Interviewer: The target is a PaaI family thioesterase from a Deltaproteobacteria bacterium: MSDIEEIKELEREYDGEAMRDPSGPPQFNLAEWISEAPFEKLCGMEIVKAFGGEASIRMPYRVKLSMGGGLMHGGALMSLADTAIAIAVKSLLPEGSKFVTHSLNSNFLAPMRRGTALARAKVERVEGKKLHASASILNDDDEQVADFKALFIVVDM

The starting nanobody, numbered sequentially, is: QVQLVESGGGLVQAGGSLRLSCAASGSDIKLFYAGWYRQAPGKERELVAAIQTNGDIEYADSVKGRFTISRDNAKNTVYLQMNSLKPEDTAVYYCNFGALLEEDDDYTLDRYWGKGTPVTVSS

The predicted pose of the binder on its target:
Amino acid sequence: MSDIEEIKELEREYDGEAMRDPSGPPQFNLAEWISEAPFEKLCGMEIVKAFGGEASIRMPYRVKLSMGGGLMHGGALMSLADTAIAIAVKSLLPEGSKFVTHSLNSNFLAPMRRGTALARAKVERVEGKKLHASASILNDDDEQVADFKALFIVVDM
Amino acid sequence: QVQLVESGGGLVQAGGSLRLSCAASGSDIKLFYAGWYRQAPGKERELVAAIQTNGDIEYADSVKGRFTISRDNAKNTVYLQMNSLKPEDTAVYYCNFGALLEEDDDYTLDRYWGKGTPVTVSS
Repeated sequence: MSDIEEIKELEREYDGEAMRDPSGPPQFNLAEWISEAPFEKLCGMEIVKAFGGEASIRMPYRVKLSMGGGLMHGGALMSLADTAIAIAVKSLLPEGSKFVTHSLNSNFLAPMRRGTALARAKVERVEGKKLHASASILNDDDEQVADFKALFIVVDM
Repeated sequence: QVQLVESGGGLVQAGGSLRLSCAASGSDIKLFYAGWYRQAPGKERELVAAIQTNGDIEYADSVKGRFTISRDNAKNTVYLQMNSLKPEDTAVYYCNFGALLEEDDDYTLDRYWGKGTPVTVSS
């Protein structure tokens, strides 16, 4: 099967509705409160667990997620961490809550070329509408390849 | 202030059943997620059963078909019905829930943990 035909099918699935009025409502609906949005599906992220302010998300290495030299892109790892923390936050908040990432600070500790990145995130502390969270990214050998600290803000509940 | 009362643990023979309960009390409290964890000696605490913030129910693979989580919102009580118990279910069981405590024109959101109830399943 042609790689071009597969790419066109993915583009139709994810991009067909993105060409609508950008000022209108979102062009997709999440199936559930805790579920993968289109970007997470594109990256191959898989929610392993989410409850009570904790979450685990897997993301396999893919060539499309690599930087030059073939290592997992730091931006892909940041996206995994932000997603894991967002899912942890959703698991702590009433359904339909709205929140934003205020800050996400990263330390990249080791490279990753193959295998699966596992993000483990948790909300550490709640102060009013501020959610202080962290995430660790582990490789297949349970070695930490990155860590993250974040501040999320609840804007509507 | 929120207070938790856990009950229903004890010693049971393999194949038997137990029902754990965890009641939350406090004025103007509303539960919106609840779950049960367990911790066996020398092991990490693991999530066993959960009622998510949207009401969805999830179970650990090791207990699917044998355990049932339920909730009585009027009593702010969460239950874990454990059937077909096995020696490997031996652990201290902890309830956990998120609660919204209403205040004047805002709210306090927090997480609460039970003190734990021991369950021993003998062969």

Where does it sit?

Designer: Around target Phe51, Leu92 and Leu93. Binder Tyr33, Tyr37, Leu47 and Ala50 surround Phe51, while CDR3 reaches the leucines. Every structure and binding verdict here is computed, with no experiment behind it.

Interviewer: That design is our first reference. Y33N replaces a CDR1 tyrosine lying against target Phe51, Gly52 and Leu92, and G98I a CDR3 glycine with no steady contact. Would this candidate lose grip?

Designer: No, its predicted grip tightens, making it the reference. Ile98 takes over the tyrosine's contacts, while Asn33 touches Phe51 and hydrogen-bonds to target Ser91's backbone. The pose shifts, trading hydrogen bonds to target Ala50 and Trp33 for ones from binder Asn54 to Glu95 and Leu100 to Leu92. The smaller residue plausibly makes room for the larger.

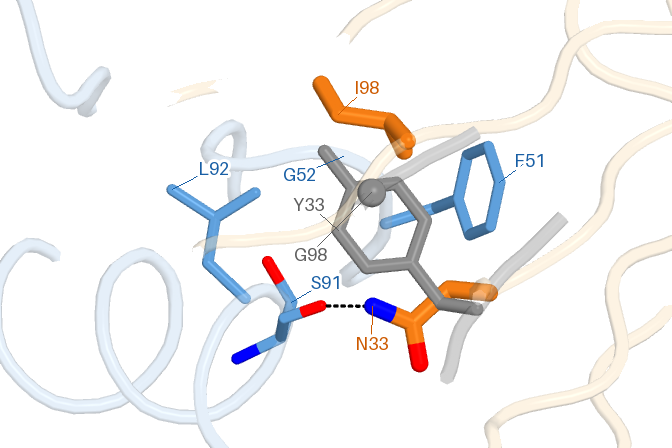
Y33N and G98I beside target Phe51, Gly52, Ser91 and Leu92, with old side chains gray, new ones orange and target residues blue. These views use one predicted model apiece and draw its polar contacts as dashes; the description keeps to bonds found in a majority of the models.

Interviewer: Assess whether G35S with Q52E damages binding. Gly35 in CDR1 grazes target Phe51; Gln52 in CDR2 grazes Ile34, Ala50, Phe51 and Ser91.

Designer: It does; predicted binding suffers badly. Both new residues meet Phe51, but the pose moves, costing binder Tyr37 its packing and Asn33 and Asn54 their hydrogen bonds. Crowding, or a charge against a nonpolar patch, may be responsible.

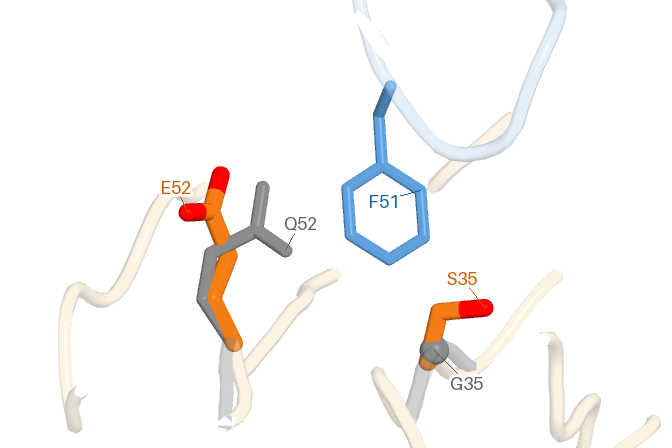
Q52E and G35S near target Phe51, with the old binder laid onto the new pose.

Interviewer: Should I expect a boost from Q52F, at that same glutamine, with D106S, where a CDR3 aspartate rests on target Gly128?

Designer: Yes, a boost is predicted, and this becomes the reference. Phe52 packs against target Ile34, Phe51 and Ser91, while Ser106 only brushes Gly128. An aromatic ring probably suits this largely nonpolar patch, though shedding the charge could also contribute.

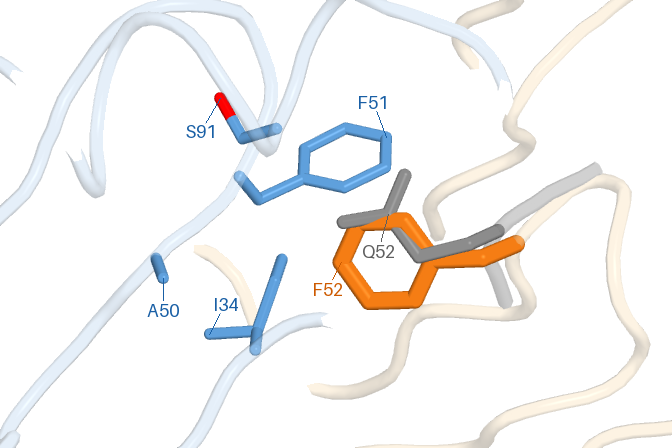
Q52F beside target Ile34, Ala50, Phe51 and Ser91.

Interviewer: Rate A34V with N54S for affinity. Ala34 in CDR1 skims target Phe51; Asn54 in CDR2 packs and hydrogen-bonds with Glu95.

Designer: Negative, by prediction, so the reference stays. Val34 still only skims Phe51. Binder Arg111 gains a hydrogen bond to target Gly52's backbone, but Ser54 loses the one to Glu95, perhaps being too short.

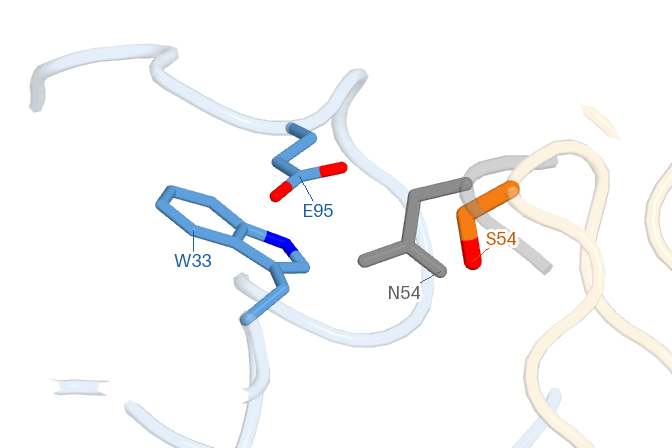
N54S near target Trp33 and Glu95.

Interviewer: Choose a label for G35N with L100I. Gly35 grazes target Phe51. Leu100 in CDR3 bonds backbone to backbone with target Leu92 and nestles against Leu92, Leu93, Val126 and Leu131.

Designer: Strongly detrimental in the model, with no reliable placement. Asparagine may crowd Phe51, or isoleucine's earlier branch may misfit the hydrophobic cluster.

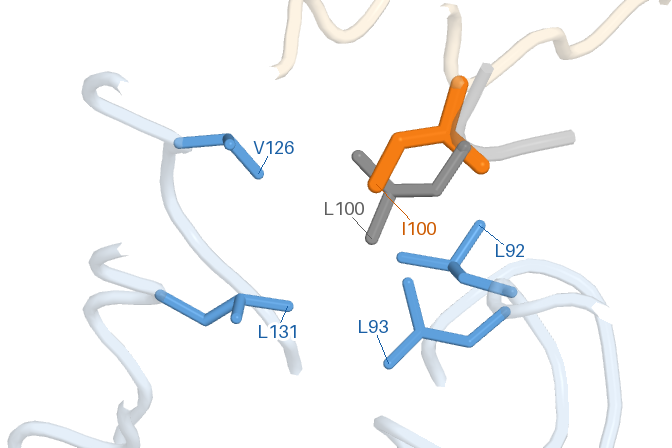
L100I among target Leu92, Leu93, Val126 and Leu131.

Interviewer: Would A34V with E102K loosen the grip? Ala34 skims target Phe51, and Glu102 in CDR3 has no steady partner.

Designer: No, the modelled grip tightens, and both join the reference. Val34 remains peripheral, Lys102 brushes target Met157, and binder Ser106 settles onto Gly128. These small changes hardly explain the gain, though valine's presence here points suspicion at N54S for the earlier decline.

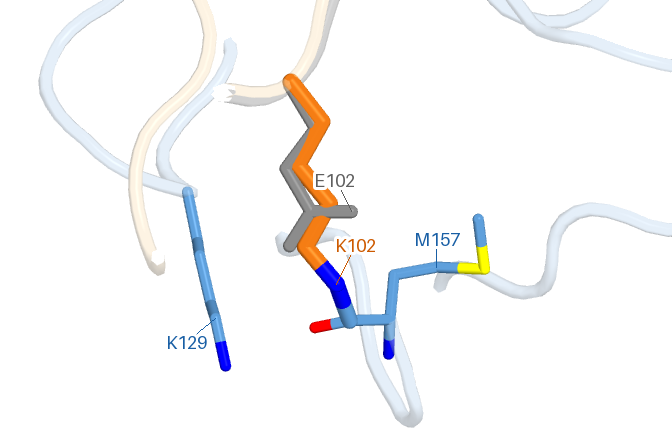
E102K near target Lys129 and Met157.

Interviewer: Does N33I with V34Y damage binding? Asn33 holds target Phe51 and Ser91's backbone; Val34 hardly reaches Phe51.

Designer: It does, severely, by prediction, leaving no trustworthy pose. Isoleucine's side chain cannot hydrogen-bond, and tyrosine may be too bulky at 34.

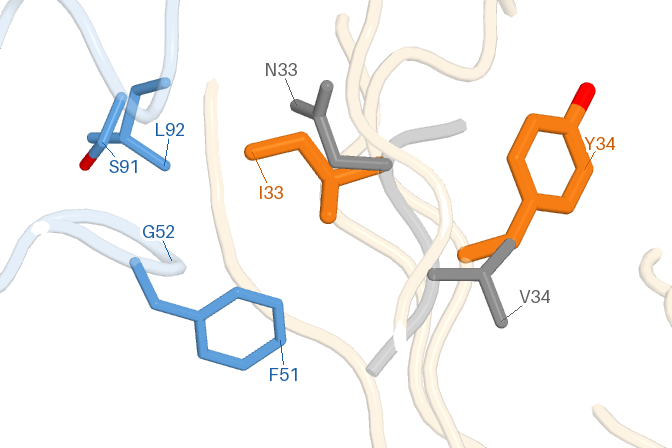
N33I and V34Y near target Phe51, Gly52, Ser91 and Leu92.

Interviewer: Should I expect a boost from D105E with R111G in CDR3? Asp105 grazes target Lys129, and Arg111 hydrogen-bonds to Gly52's backbone.

Designer: No, expect a steep decline; the model cannot place it confidently. Glutamate keeps the charge, so I suspect the glycine, which removes the bonding side chain and may loosen the loop.

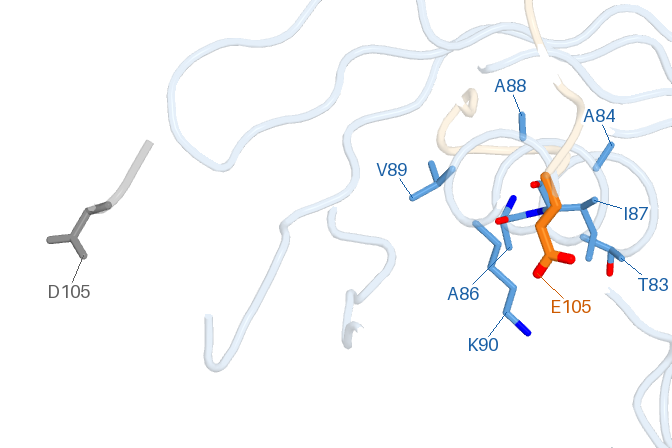
D105E laid onto the earlier pose, with target residues including Ile87, Val89 and Lys90.

Interviewer: Rate N33H with F52Y. Asn33 engages target Phe51 and Ser91; Phe52 lies against Ile34, Phe51 and Ser91.

Designer: Strongly negative for predicted affinity. His33 touches target Phe51 and Leu92 and bonds to Leu93's backbone instead of Ser91's. Tyr52 keeps the packing and adds a hydrogen bond to target Ala50's backbone. The contacts don't explain the drop.

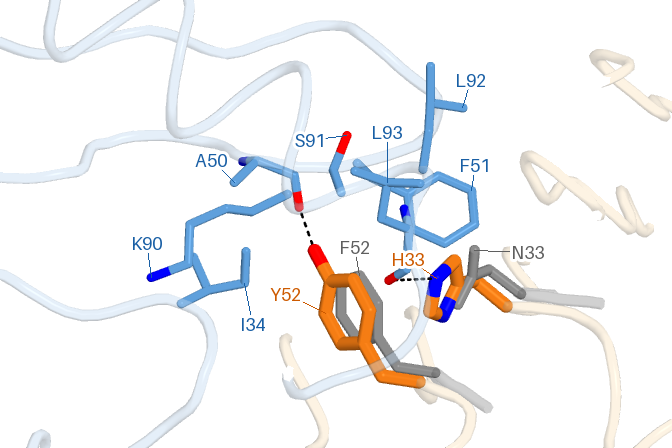
F52Y and N33H with target residues including Ala50, Phe51, Ser91 and Leu93.

Interviewer: Which label fits N33L with R111F? The old side chains bond to the backbone at target Ser91 and Gly52, respectively.

Designer: Detrimental, heavily so in the prediction, and the pose is uncertain. Neither hydrophobic side chain can supply those hydrogen bonds, which may be why.

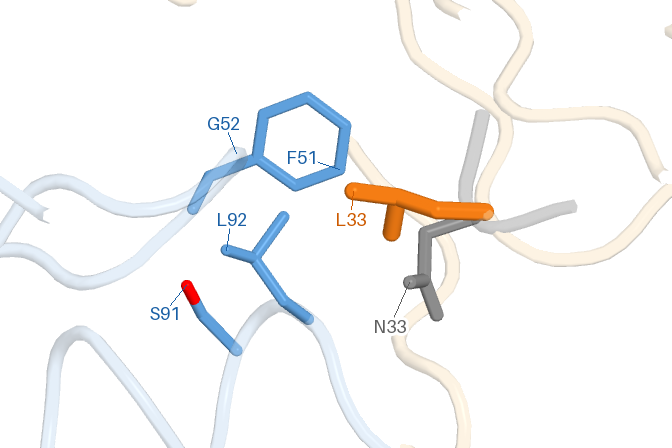
N33L laid onto the earlier pose, near target Phe51, Gly52, Ser91 and Leu92.

Interviewer: Would V34L with N54P lose grip? Val34 skims target Phe51, and Asn54 bonds to Glu95.

Designer: Yes, its computed grip loosens sharply. Leu34 stays marginal and binder Phe52 gains contact with target Ala50, but Pro54 scarcely meets Glu95. Proline cannot donate a hydrogen bond and may also distort CDR2.

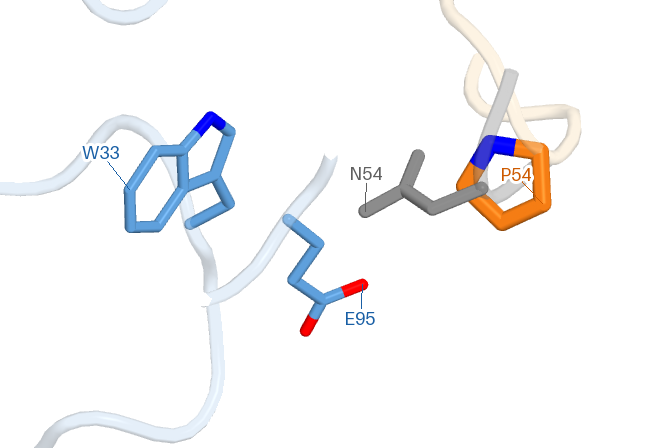
N54P near target Trp33 and Glu95.

Interviewer: Assess whether N33Y with S106D, both starting residues, harms binding. Asn33 contacts target Phe51 and Ser91; Ser106 rests on Gly128.

Designer: It does; predicted binding falls steeply, without a dependable pose. Tyrosine fitted alongside binder Gly98 but may now compete with Ile98 for space. Aspartate could share the blame.

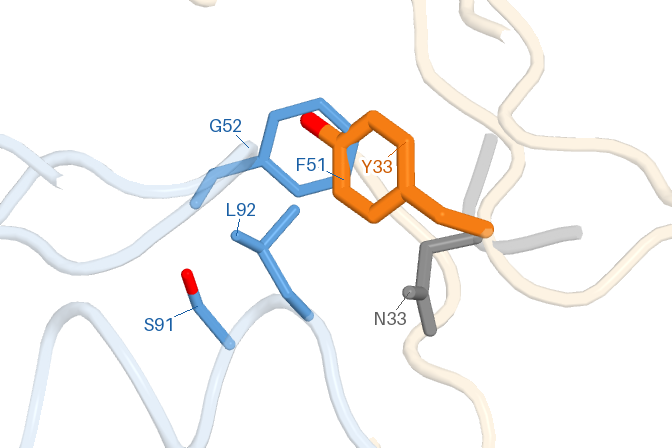
N33Y laid onto the earlier pose, near target Phe51, Gly52, Ser91 and Leu92.

Interviewer: Should N54S with A99R boost binding? Asn54 bonds to target Glu95, and Ala99 in CDR3 brushes Leu92.

Designer: No, a decline is predicted. Neither new residue holds a steady contact. Binder Asp105 gains target Lys129, but Leu100 loses its bond to Leu92 and contact with Leu131, and Ser106 leaves Gly128. Arginine may unsettle CDR3, compounding the loss at Glu95.

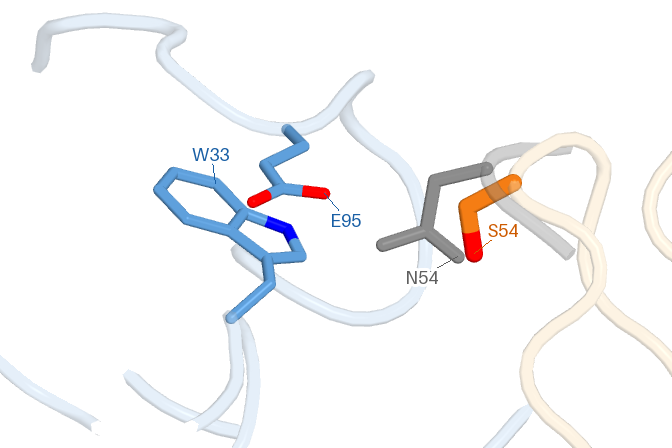
N54S near target Trp33 and Glu95.

Interviewer: Rate G35W with L100I. Gly35 grazes target Phe51; Leu100 sits against Leu92, Leu93, Val126 and Leu131.

Designer: Very negative, the model suggests, with no convincing pose. Tryptophan probably lacks room, but L100I again accompanies a change at 35, so their effects cannot be separated.

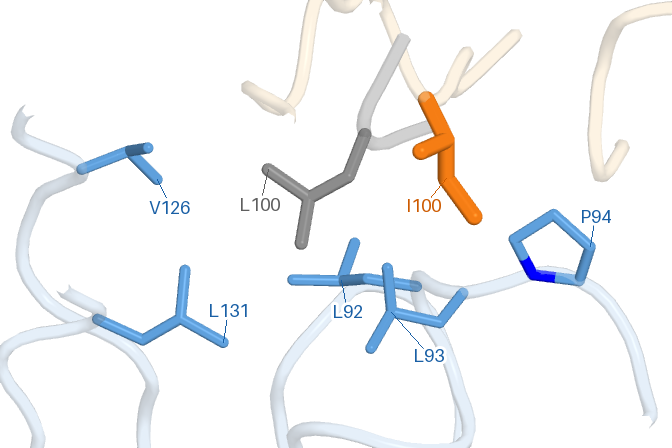
L100I laid onto the earlier pose, among target Leu92, Leu93, Pro94, Val126 and Leu131.

Interviewer: Choose a label for G35T with L109Y. Gly35 borders target Phe51, and Leu109 in CDR3 leans on Leu92.

Designer: Markedly detrimental, as computed, and its placement is unresolved. Every replacement of Gly35 accompanies a large drop, suggesting tight space, although tyrosine might also crowd Leu92.

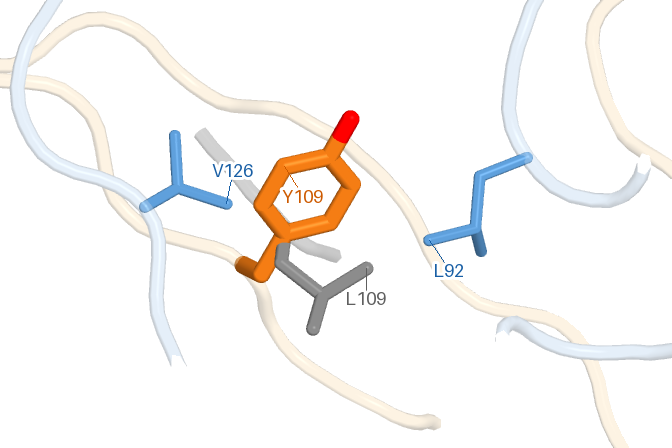
L109Y laid onto the earlier pose, near target Leu92 and Val126.

Interviewer: Would K102E with S106D lose grip? Lys102 brushes target Met157, and Ser106 rests on Gly128.

Designer: Yes, its predicted grip loosens greatly, and no firm pose emerges. Added negative charge may disfavor this loop arrangement, but earlier references carried both acids, so the explanation is incomplete.

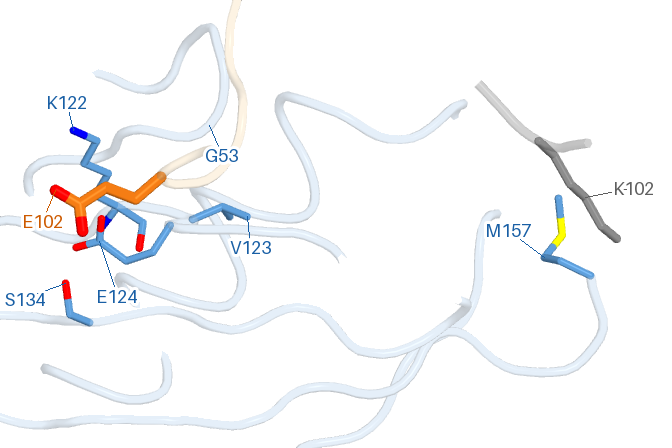
K102E laid onto the earlier pose, with target residues including Lys122, Glu124 and Met157.

Interviewer: Which design comes out best?

Designer: The reference carrying Y33N, A34V, Q52F, G98I, E102K and D106S. Its predicted binding is far better than the start's, with a confidently modelled interface: QVQLVESGGGLVQAGGSLRLSCAASGSDIKLFNVGWYRQAPGKERELVAAIFTNGDIEYADSVKGRFTISRDNAKNTVYLQMNSLKPEDTAVYYCNFIALLKEDDSYTLDRYWGKGTPVTVSS

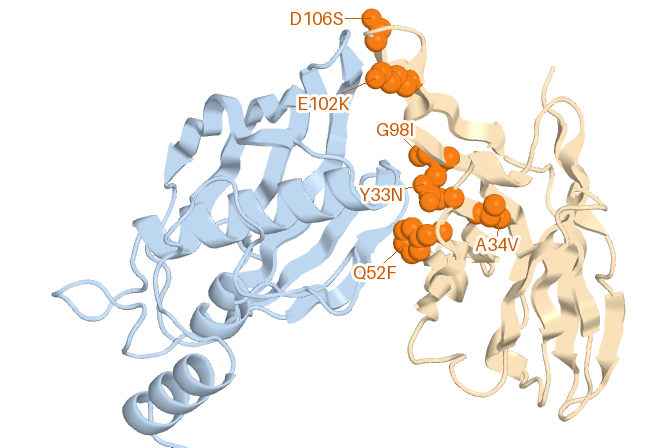
The whole final complex, with the target pale blue, the binder pale orange and side chains that differ from the start as orange spheres.

Interviewer: What does this target want from a binder?

Designer: The predictions favor nonpolar packing around target Phe51, from binder Tyr37, Leu47, Ala50, Phe52 and Ile98, and around target Leu92, from Ile98, Leu100 and Leu109. Binder Tyr107 extends that surface to target Leu93, Lys129 and Val154, and bonds backbone to backbone with Gly128, as Leu100 does with Leu92.

They also favor well-placed hydrogen-bonding side chains: binder Asn33 to target Ser91's backbone, Asn54 to Glu95, and Arg111 to Gly52's backbone. They argue against replacing these, giving binder position 35 a side chain, enlarging Val34, putting an acid at 52, or restoring the acids at 102 and 106. Binder Asp56 and Glu58 remain near the like-charged target Glu32, a possible repulsion left untested. Since substitutions come in pairs, each single-position preference is an inference.